The target is a DUF1858 domain-containing protein from a Nitrospirota bacterium, possibly a single domain of it.

Target sequence: MLYNMPVPDGINADTKVSTLFREYPETIDYLLSLGLCECKDTIVMALKEVAKEKGMDLDKLLREVKSRVR

Starting antibody Fv, with heavy (H:) and light (L:) chains each numbered sequentially: VH: DVQLQQSGAELVRPGASVKLSCKASGYNFTVDPMHWVKQTPVHGLEWIGAIYPGSGRTAYSQKFKGKATKTADKSSSTAYMELRSLTSEDSAVYYCTILNLRIGGLDYWGQGTLVTVSS VL: DIVMTQSPKSMSMSVGERVTLSCKASENDVWGPSWYQQKPEQSPKLLIYGDSNRYTGVPDRFTGSGSATDFTLTLSSVQAEDLADYYCGQEGVLRATFGAGTKLELK

All structures and outcomes here are computed predictions, and none has been checked by experiment.

Round 1 tried L:V30I/R95E. In CDR-L1, L:Val30 lay against target Phe21 and Ile43, while L:Arg95 in CDR-L3 hydrogen-bonded to the backbone of target Glu38. Predicted binding was essentially unchanged, and the starting design remained the baseline. The variant could not be placed reliably, so its contacts were unknown.

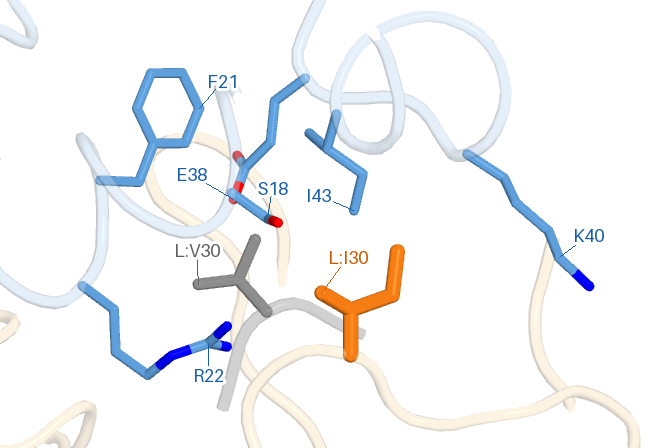
L:V30I laid onto the earlier pose near target Phe21, Arg22 and Ile43, with the old side chain gray, the new one orange and target residues blue. Each close-up shows one of several predicted models, with close polar atoms joined by dashes; a bond that most other predictions lack is treated as absent in the text.

Round 2 paired H:Y52R with L:L94I. H:Tyr52 in CDR-H2 rested on target Asp29, and L:Leu94 on target Leu32. The variant performed about the same in silico and was not kept. H:Arg52 formed a salt bridge with target Asp29, but L:Ile94 lost its contact with target Leu32, so gains and losses may have cancelled.

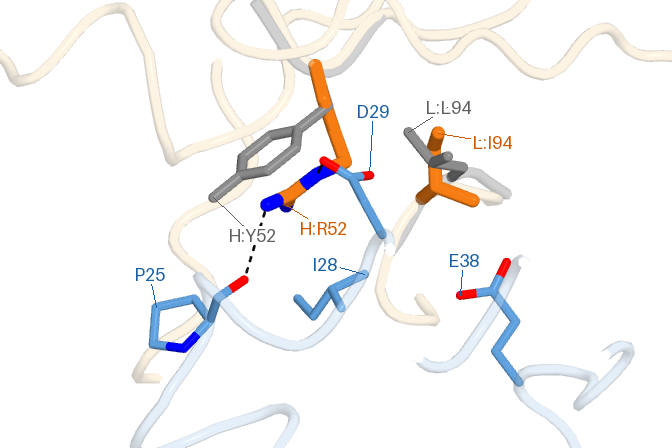
H:Y52R/L:L94I with target Pro25, Ile28, Asp29 and Glu38, the old binder laid onto the new pose.

In round 3, H:L101S/L:L94F replaced two leucines: the CDR-H3 one covering target Pro25 and Ile28, and the CDR-L3 one beside target Leu32. The modelled interaction got weaker. No dependable pose emerged, but serine may have been too small and polar for that nonpolar patch.

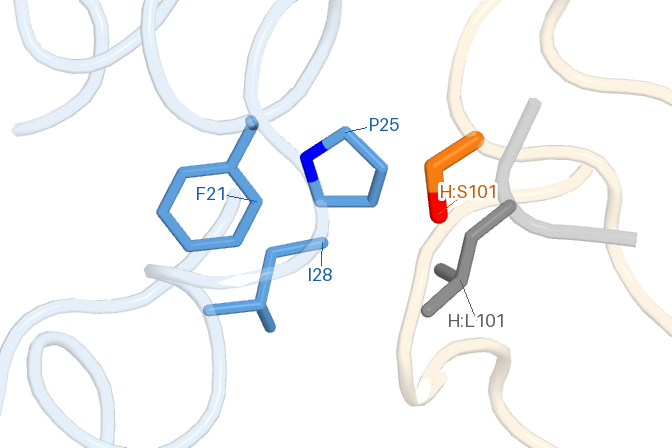
H:L101S with target Phe21, Pro25 and Ile28.

Round 4 enlarged two valines with L:V30F/V93I. Both touched target Phe21, and L:Val93 also met target Ile28 and Glu38. This variant outperformed the baseline in silico and took its place. L:Phe30 spread across target Ser18, Phe21, Arg22 and Ile43, whereas L:Ile93 kept the valine's partners. The ring's broader coverage was a plausible cause, though neither replacement was tried alone.

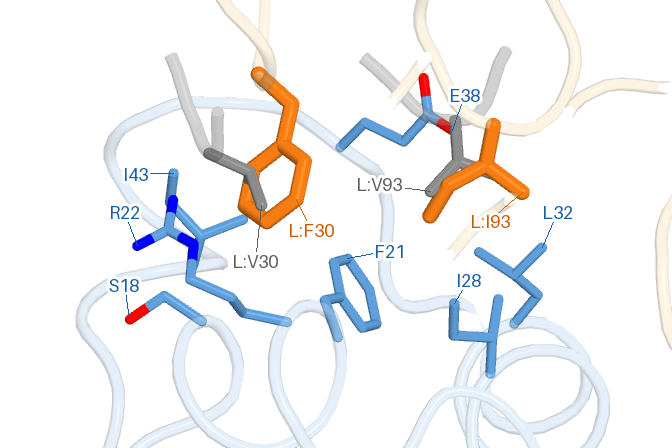
L:V30F/V93I with target Ser18, Phe21, Arg22, Ile28 and Ile43.

Round 5 combined H:Y52F/L:W31Y/L:I93V. H:Tyr52 now contacted target Ile28 and Asp29, L:Trp31 had no lasting partner, and L:Ile93 sat against target Phe21, Ile28 and Glu38. Predicted binding was stronger, and all three replacements were carried forward. These positions kept the same contacts, leaving the gain unexplained, but the isoleucine was evidently dispensable.

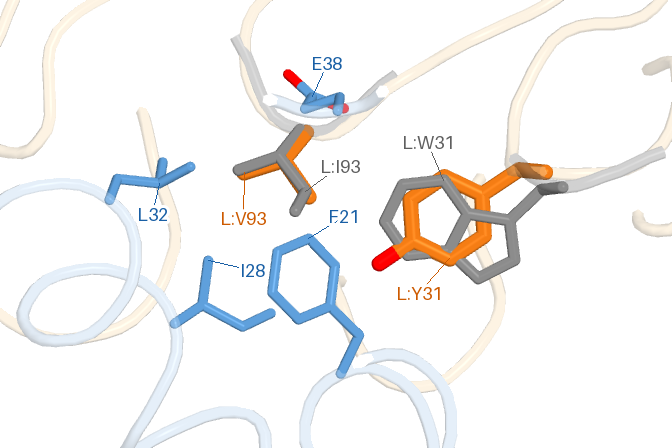
L:I93V/W31Y with target Phe21, Ile28, Leu32 and Glu38.

Round 6 introduced L:G92I/R95Y at two CDR-L3 positions that only grazed target Glu38. The variant was predicted to bind far worse, and its placement was uncertain. Glycine allows backbone shapes that isoleucine does not, so the loop may have been distorted.

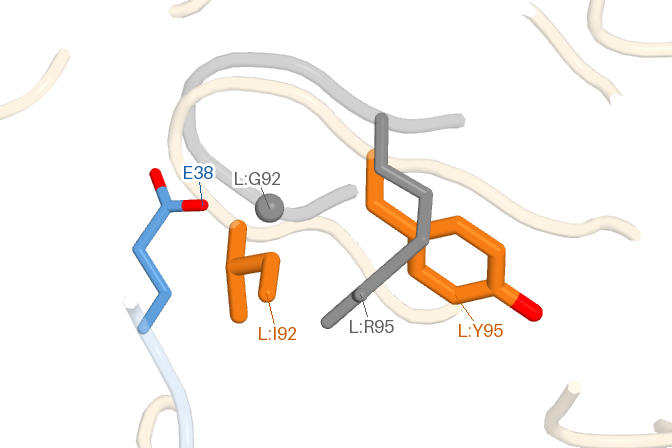
L:G92I/R95Y with target Glu38.

Round 7 turned to CDR-H2 with H:F52V/S55N. H:Phe52 lay over target Ile28 and Asp29, and H:Ser55 hydrogen-bonded to that aspartate. The modelled interaction became much weaker. With no trustworthy pose, lost packing and a disturbed hydrogen bond were both only possibilities.

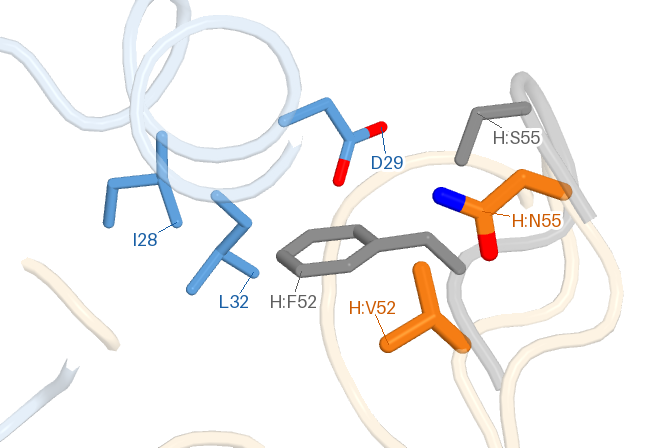
H:F52V/S55N with target Ile28, Asp29 and Leu32.

Round 8 tested H:V31S/R57I. H:Val31 in CDR-H1 made no consistent contact, while H:Arg57 in CDR-H2 formed a salt bridge with target Asp29 and leaned on target Leu32 and Ser33. The variant was predicted to bind better and became the baseline. H:Ser31 stayed clear of the target, and H:Ile57 kept the packing without the charge. H:Phe52 and L:Val93 now also reached target Leu32, suggesting that closer nonpolar packing outweighed the salt bridge.

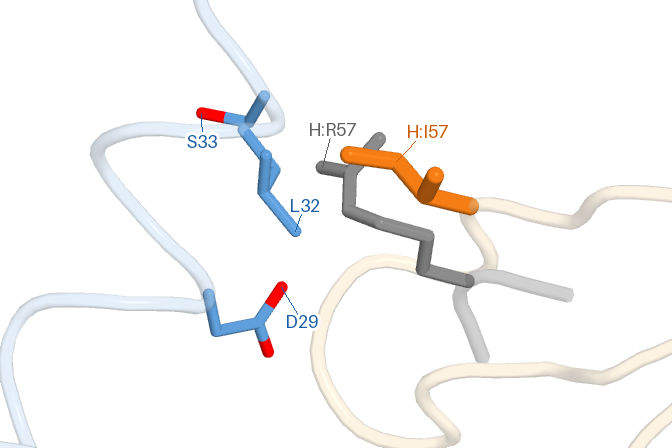
H:R57I with target Asp29, Leu32 and Ser33.

Round 9 made L:R95S/A96G. In this baseline, L:Arg95 held target Glu38 through a salt bridge and a hydrogen bond to its backbone, while L:Ala96 had no regular partner. Predicted binding was far weaker. L:Ser95 scarcely reached the glutamate, and L:Leu94 lost its backbone hydrogen bond to it. The added glycine may have loosened the loop.

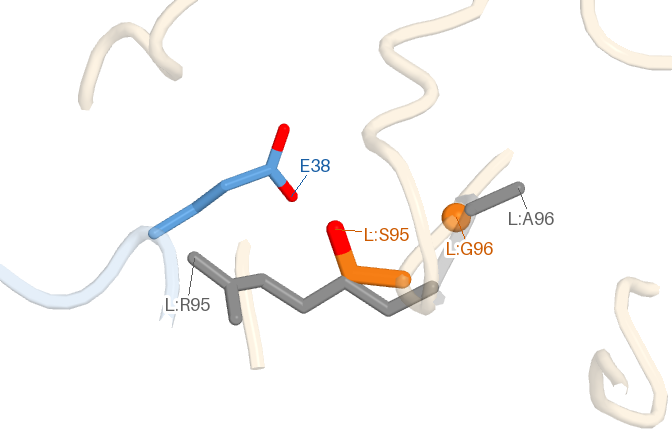
L:R95S/A96G with target Glu38.

In round 10, H:I57A/L101R replaced the side chains covering target Leu32 and Ser33, and target Pro25 and Ile28, respectively. The variant badly underperformed in silico. It adopted a different pose, with H:Ala57 on target Ile28 and H:Arg101 engaging target Arg22 and Glu23. Removing two hydrophobic anchors probably cost more than the new salt bridge to target Glu23 returned.

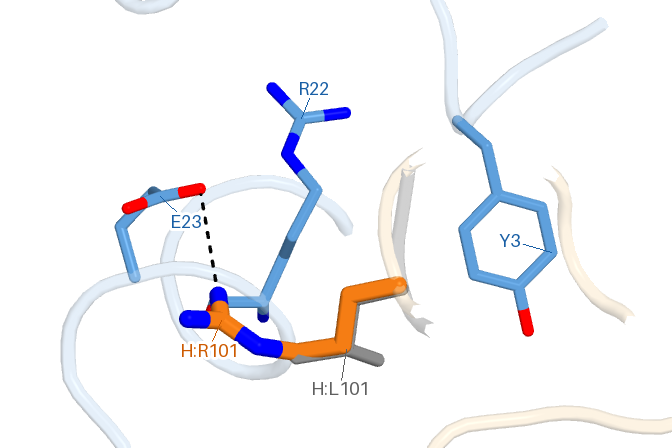
H:L101R with target Tyr3, Arg22 and Glu23, the old binder laid onto the new pose.

Round 11 applied L:N28R/F30P to CDR-L1, where L:Asn28 had no stable contact and L:Phe30 covered the patch around target Phe21. The modelled interaction weakened sharply. Neither new residue engaged the target steadily, most likely because the ring was gone and proline constrained the loop.

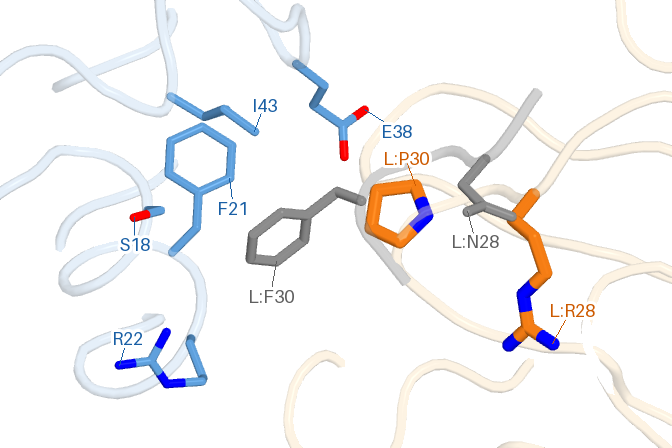
L:N28R/F30P with target Ser18, Phe21, Arg22 and Ile43.

Round 12 brought together H:F52Y/L:R95S. H:Phe52 touched target Ile28, Asp29 and Leu32, and L:Arg95 paired with target Glu38. This variant was predicted to bind much worse and had no well-defined pose. The restored hydroxyl may have suited the packing around target Leu32 poorly, but its effect could not be separated from the serine's.

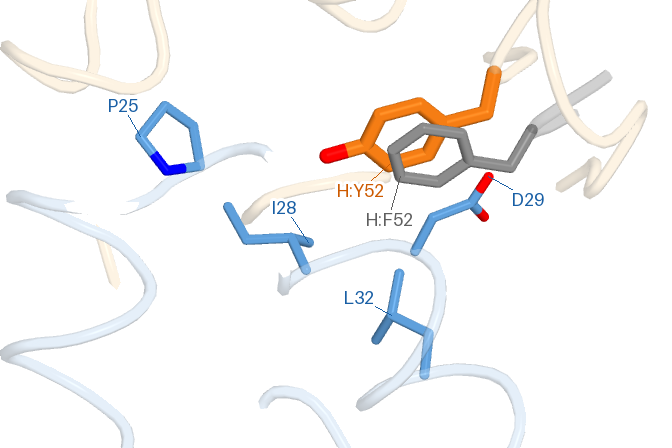
H:F52Y with target Pro25, Ile28, Asp29 and Leu32.

Round 13 tried H:I57Q/L101I, again at the residues lying on target Leu32 and Ser33 and on target Pro25 and Ile28. Predicted binding fell steeply. H:Gln57 added hydrogen bonds to target Asp29 and Ser33, and H:Ile101 kept the leucine's partners, but L:Val93 lost target Leu32 and L:Arg95 lost its salt bridge. The polar amide or the altered branching may have disturbed the wider fit.

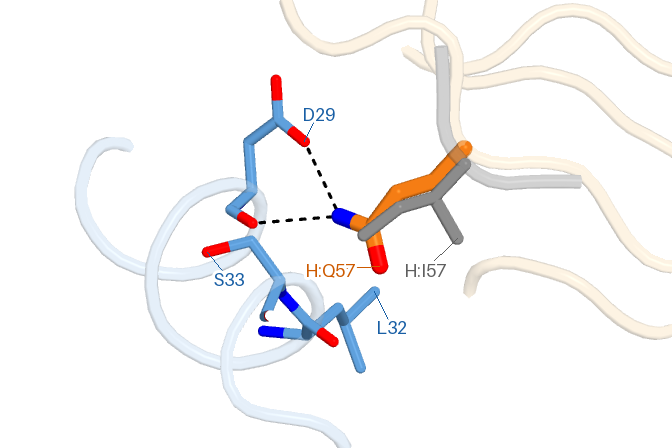
H:I57Q with target Asp29, Leu32 and Ser33.

Round 14 consisted of H:G54L/L:V93A. H:Gly54 brushed target Asp29, whereas L:Val93 nestled among target Phe21, Ile28, Leu32 and Glu38. The variant underperformed in silico. H:Leu54 found no partner, and L:Ala93 retained only the backbone hydrogen bond to target Glu38, its methyl group apparently too short to fill the site.

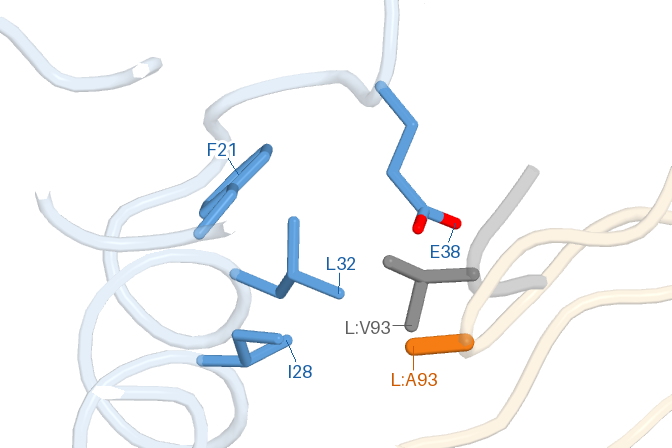
L:V93A with target Phe21, Ile28, Leu32 and Glu38.

Round 15 used L:D29N/R95S/A96G. Of the original residues, only L:Arg95 had a steady partner, target Glu38. The modelled interaction was weaker, and L:Ser95 again made only glancing contact. The drop was smaller than in round 9, hinting that L:D29N softened it, although L:Asn29 showed no contact to explain this.

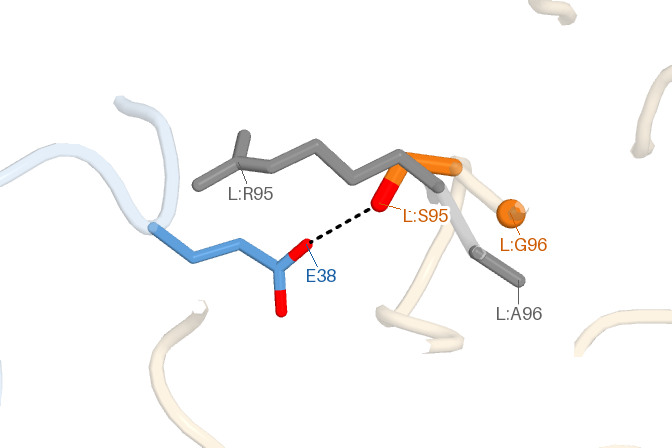
L:R95S/A96G with target Glu38.

Round 16 combined H:T30S/H:S55Y/L:V93Y. H:Thr30 skimmed target Asp29, H:Ser55 hydrogen-bonded to it, and L:Val93 occupied the site between target Phe21 and Leu32. Predicted binding was much weaker, and no pose could be trusted. Tyrosine was perhaps too bulky for one or both of these close-fitting positions.

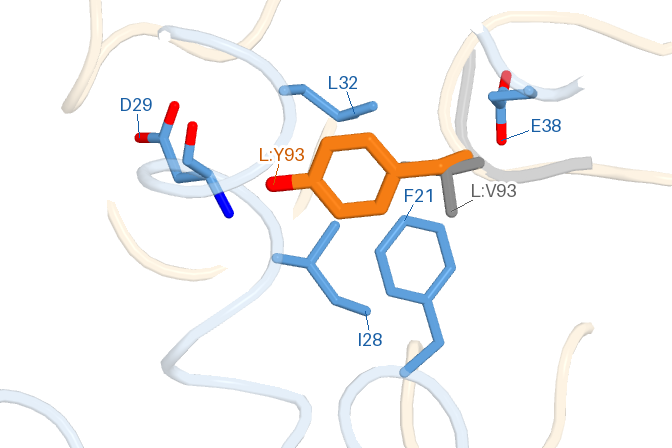
L:V93Y laid onto the earlier pose, with target Phe21, Ile28, Leu32 and Glu38.

Round 17 paired H:L99F with L:R95S. H:Leu99 in CDR-H3 had no persistent target contact, and L:Arg95 still formed its salt bridge with target Glu38. The variant outperformed in silico and was adopted as the baseline. H:Phe99 stayed off the target and L:Ser95 hardly met it, but L:Phe30 and L:Tyr31 now packed against target Glu38, and the L:Phe30 backbone hydrogen-bonded to target Arg22. Since L:R95S had accompanied losses in other combinations, H:Phe99 may have helped indirectly by repositioning the loops.

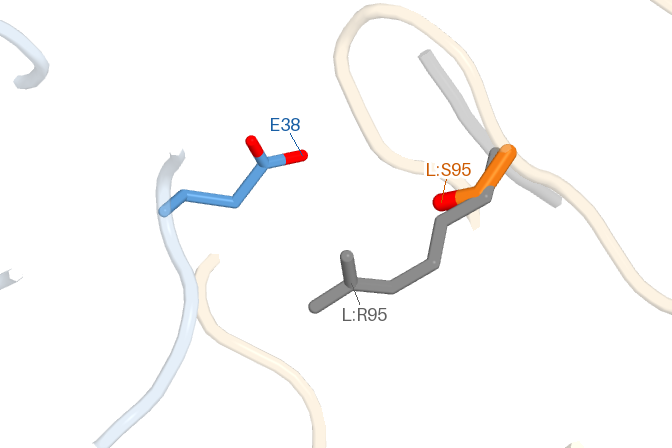
L:R95S with target Glu38.

Round 18 restored the starting residues with L:F30V/Y31W. L:Phe30 spanned target Ser18, Phe21, Arg22, Glu38 and Ile43, and L:Tyr31 rested on target Glu38. The variant was predicted to bind far worse. L:Val30 reached only target Arg22 and Ile43, and new contacts from L:Trp31 to target Phe21, Arg22 and Glu38 apparently did not compensate.

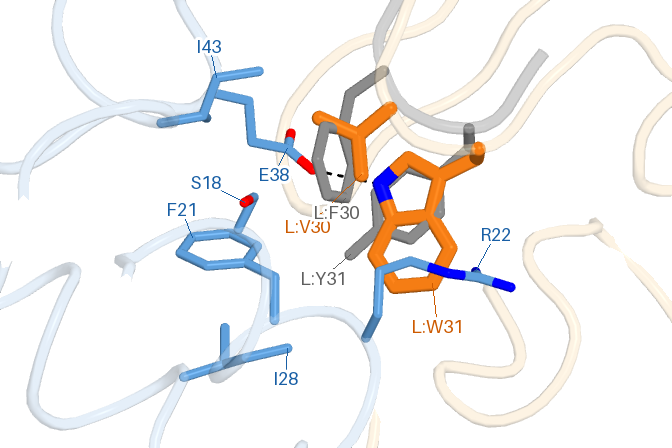
L:F30V/Y31W with target Phe21, Arg22, Glu38 and Ile43.

The best design overall came from round 17. It carried H:V31S/Y52F/R57I/L99F and L:V30F/W31Y/R95S, had a confidently modelled interface, and was predicted to bind far better than the start.

Final sequence: VH: DVQLQQSGAELVRPGASVKLSCKASGYNFTSDPMHWVKQTPVHGLEWIGAIFPGSGITAYSQKFKGKATKTADKSSSTAYMELRSLTSEDSAVYYCTIFNLRIGGLDYWGQGTLVTVSS VL: DIVMTQSPKSMSMSVGERVTLSCKASENDFYGPSWYQQKPEQSPKLLIYGDSNRYTGVPDRFTGSGSATDFTLTLSSVQAEDLADYYCGQEGVLSATFGAGTKLELK

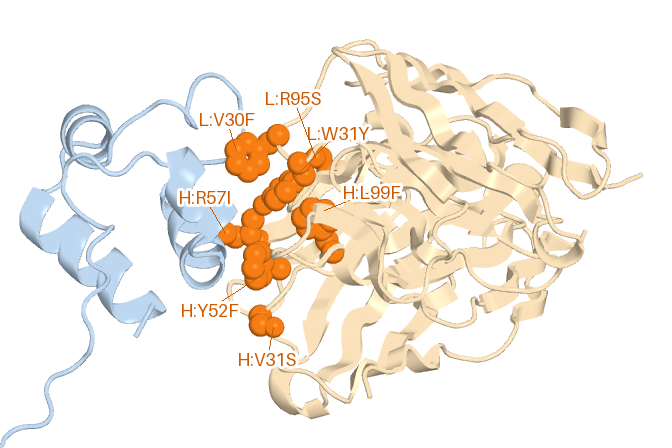
The final complex, with the target pale blue, the binder pale orange and side chains that differ from the start as orange spheres.

For this target, the predictions favored well-fitted nonpolar side chains over a largely helical surface, though replacements always came in groups and individual preferences remained inferences. They favored aromatic L:Phe30 across target Phe21, Arg22 and Ile43, with L:Tyr31 beside target Glu38. A medium, branched residue such as valine suited L:93, against target Phe21 and Ile28. Leucine at H:101 covered target Pro25 and Ile28, while H:Phe52, H:Ile57 and L:Leu94 surrounded target Leu32. Polar support came from small H:Ser55 at target Asp29, backbone hydrogen bonds to target Arg22 and Glu38, and a salt bridge from L:Glu27 to target Lys40.

The predictions disfavored variants that shrank the hydrophobic anchors, put polar groups at H:101, crowded H:55 or L:93, or added or removed glycine in the loops. New salt bridges and hydrogen bonds did not by themselves bring a predicted gain, and those made by H:Arg57 and L:Arg95 proved expendable in the right combination.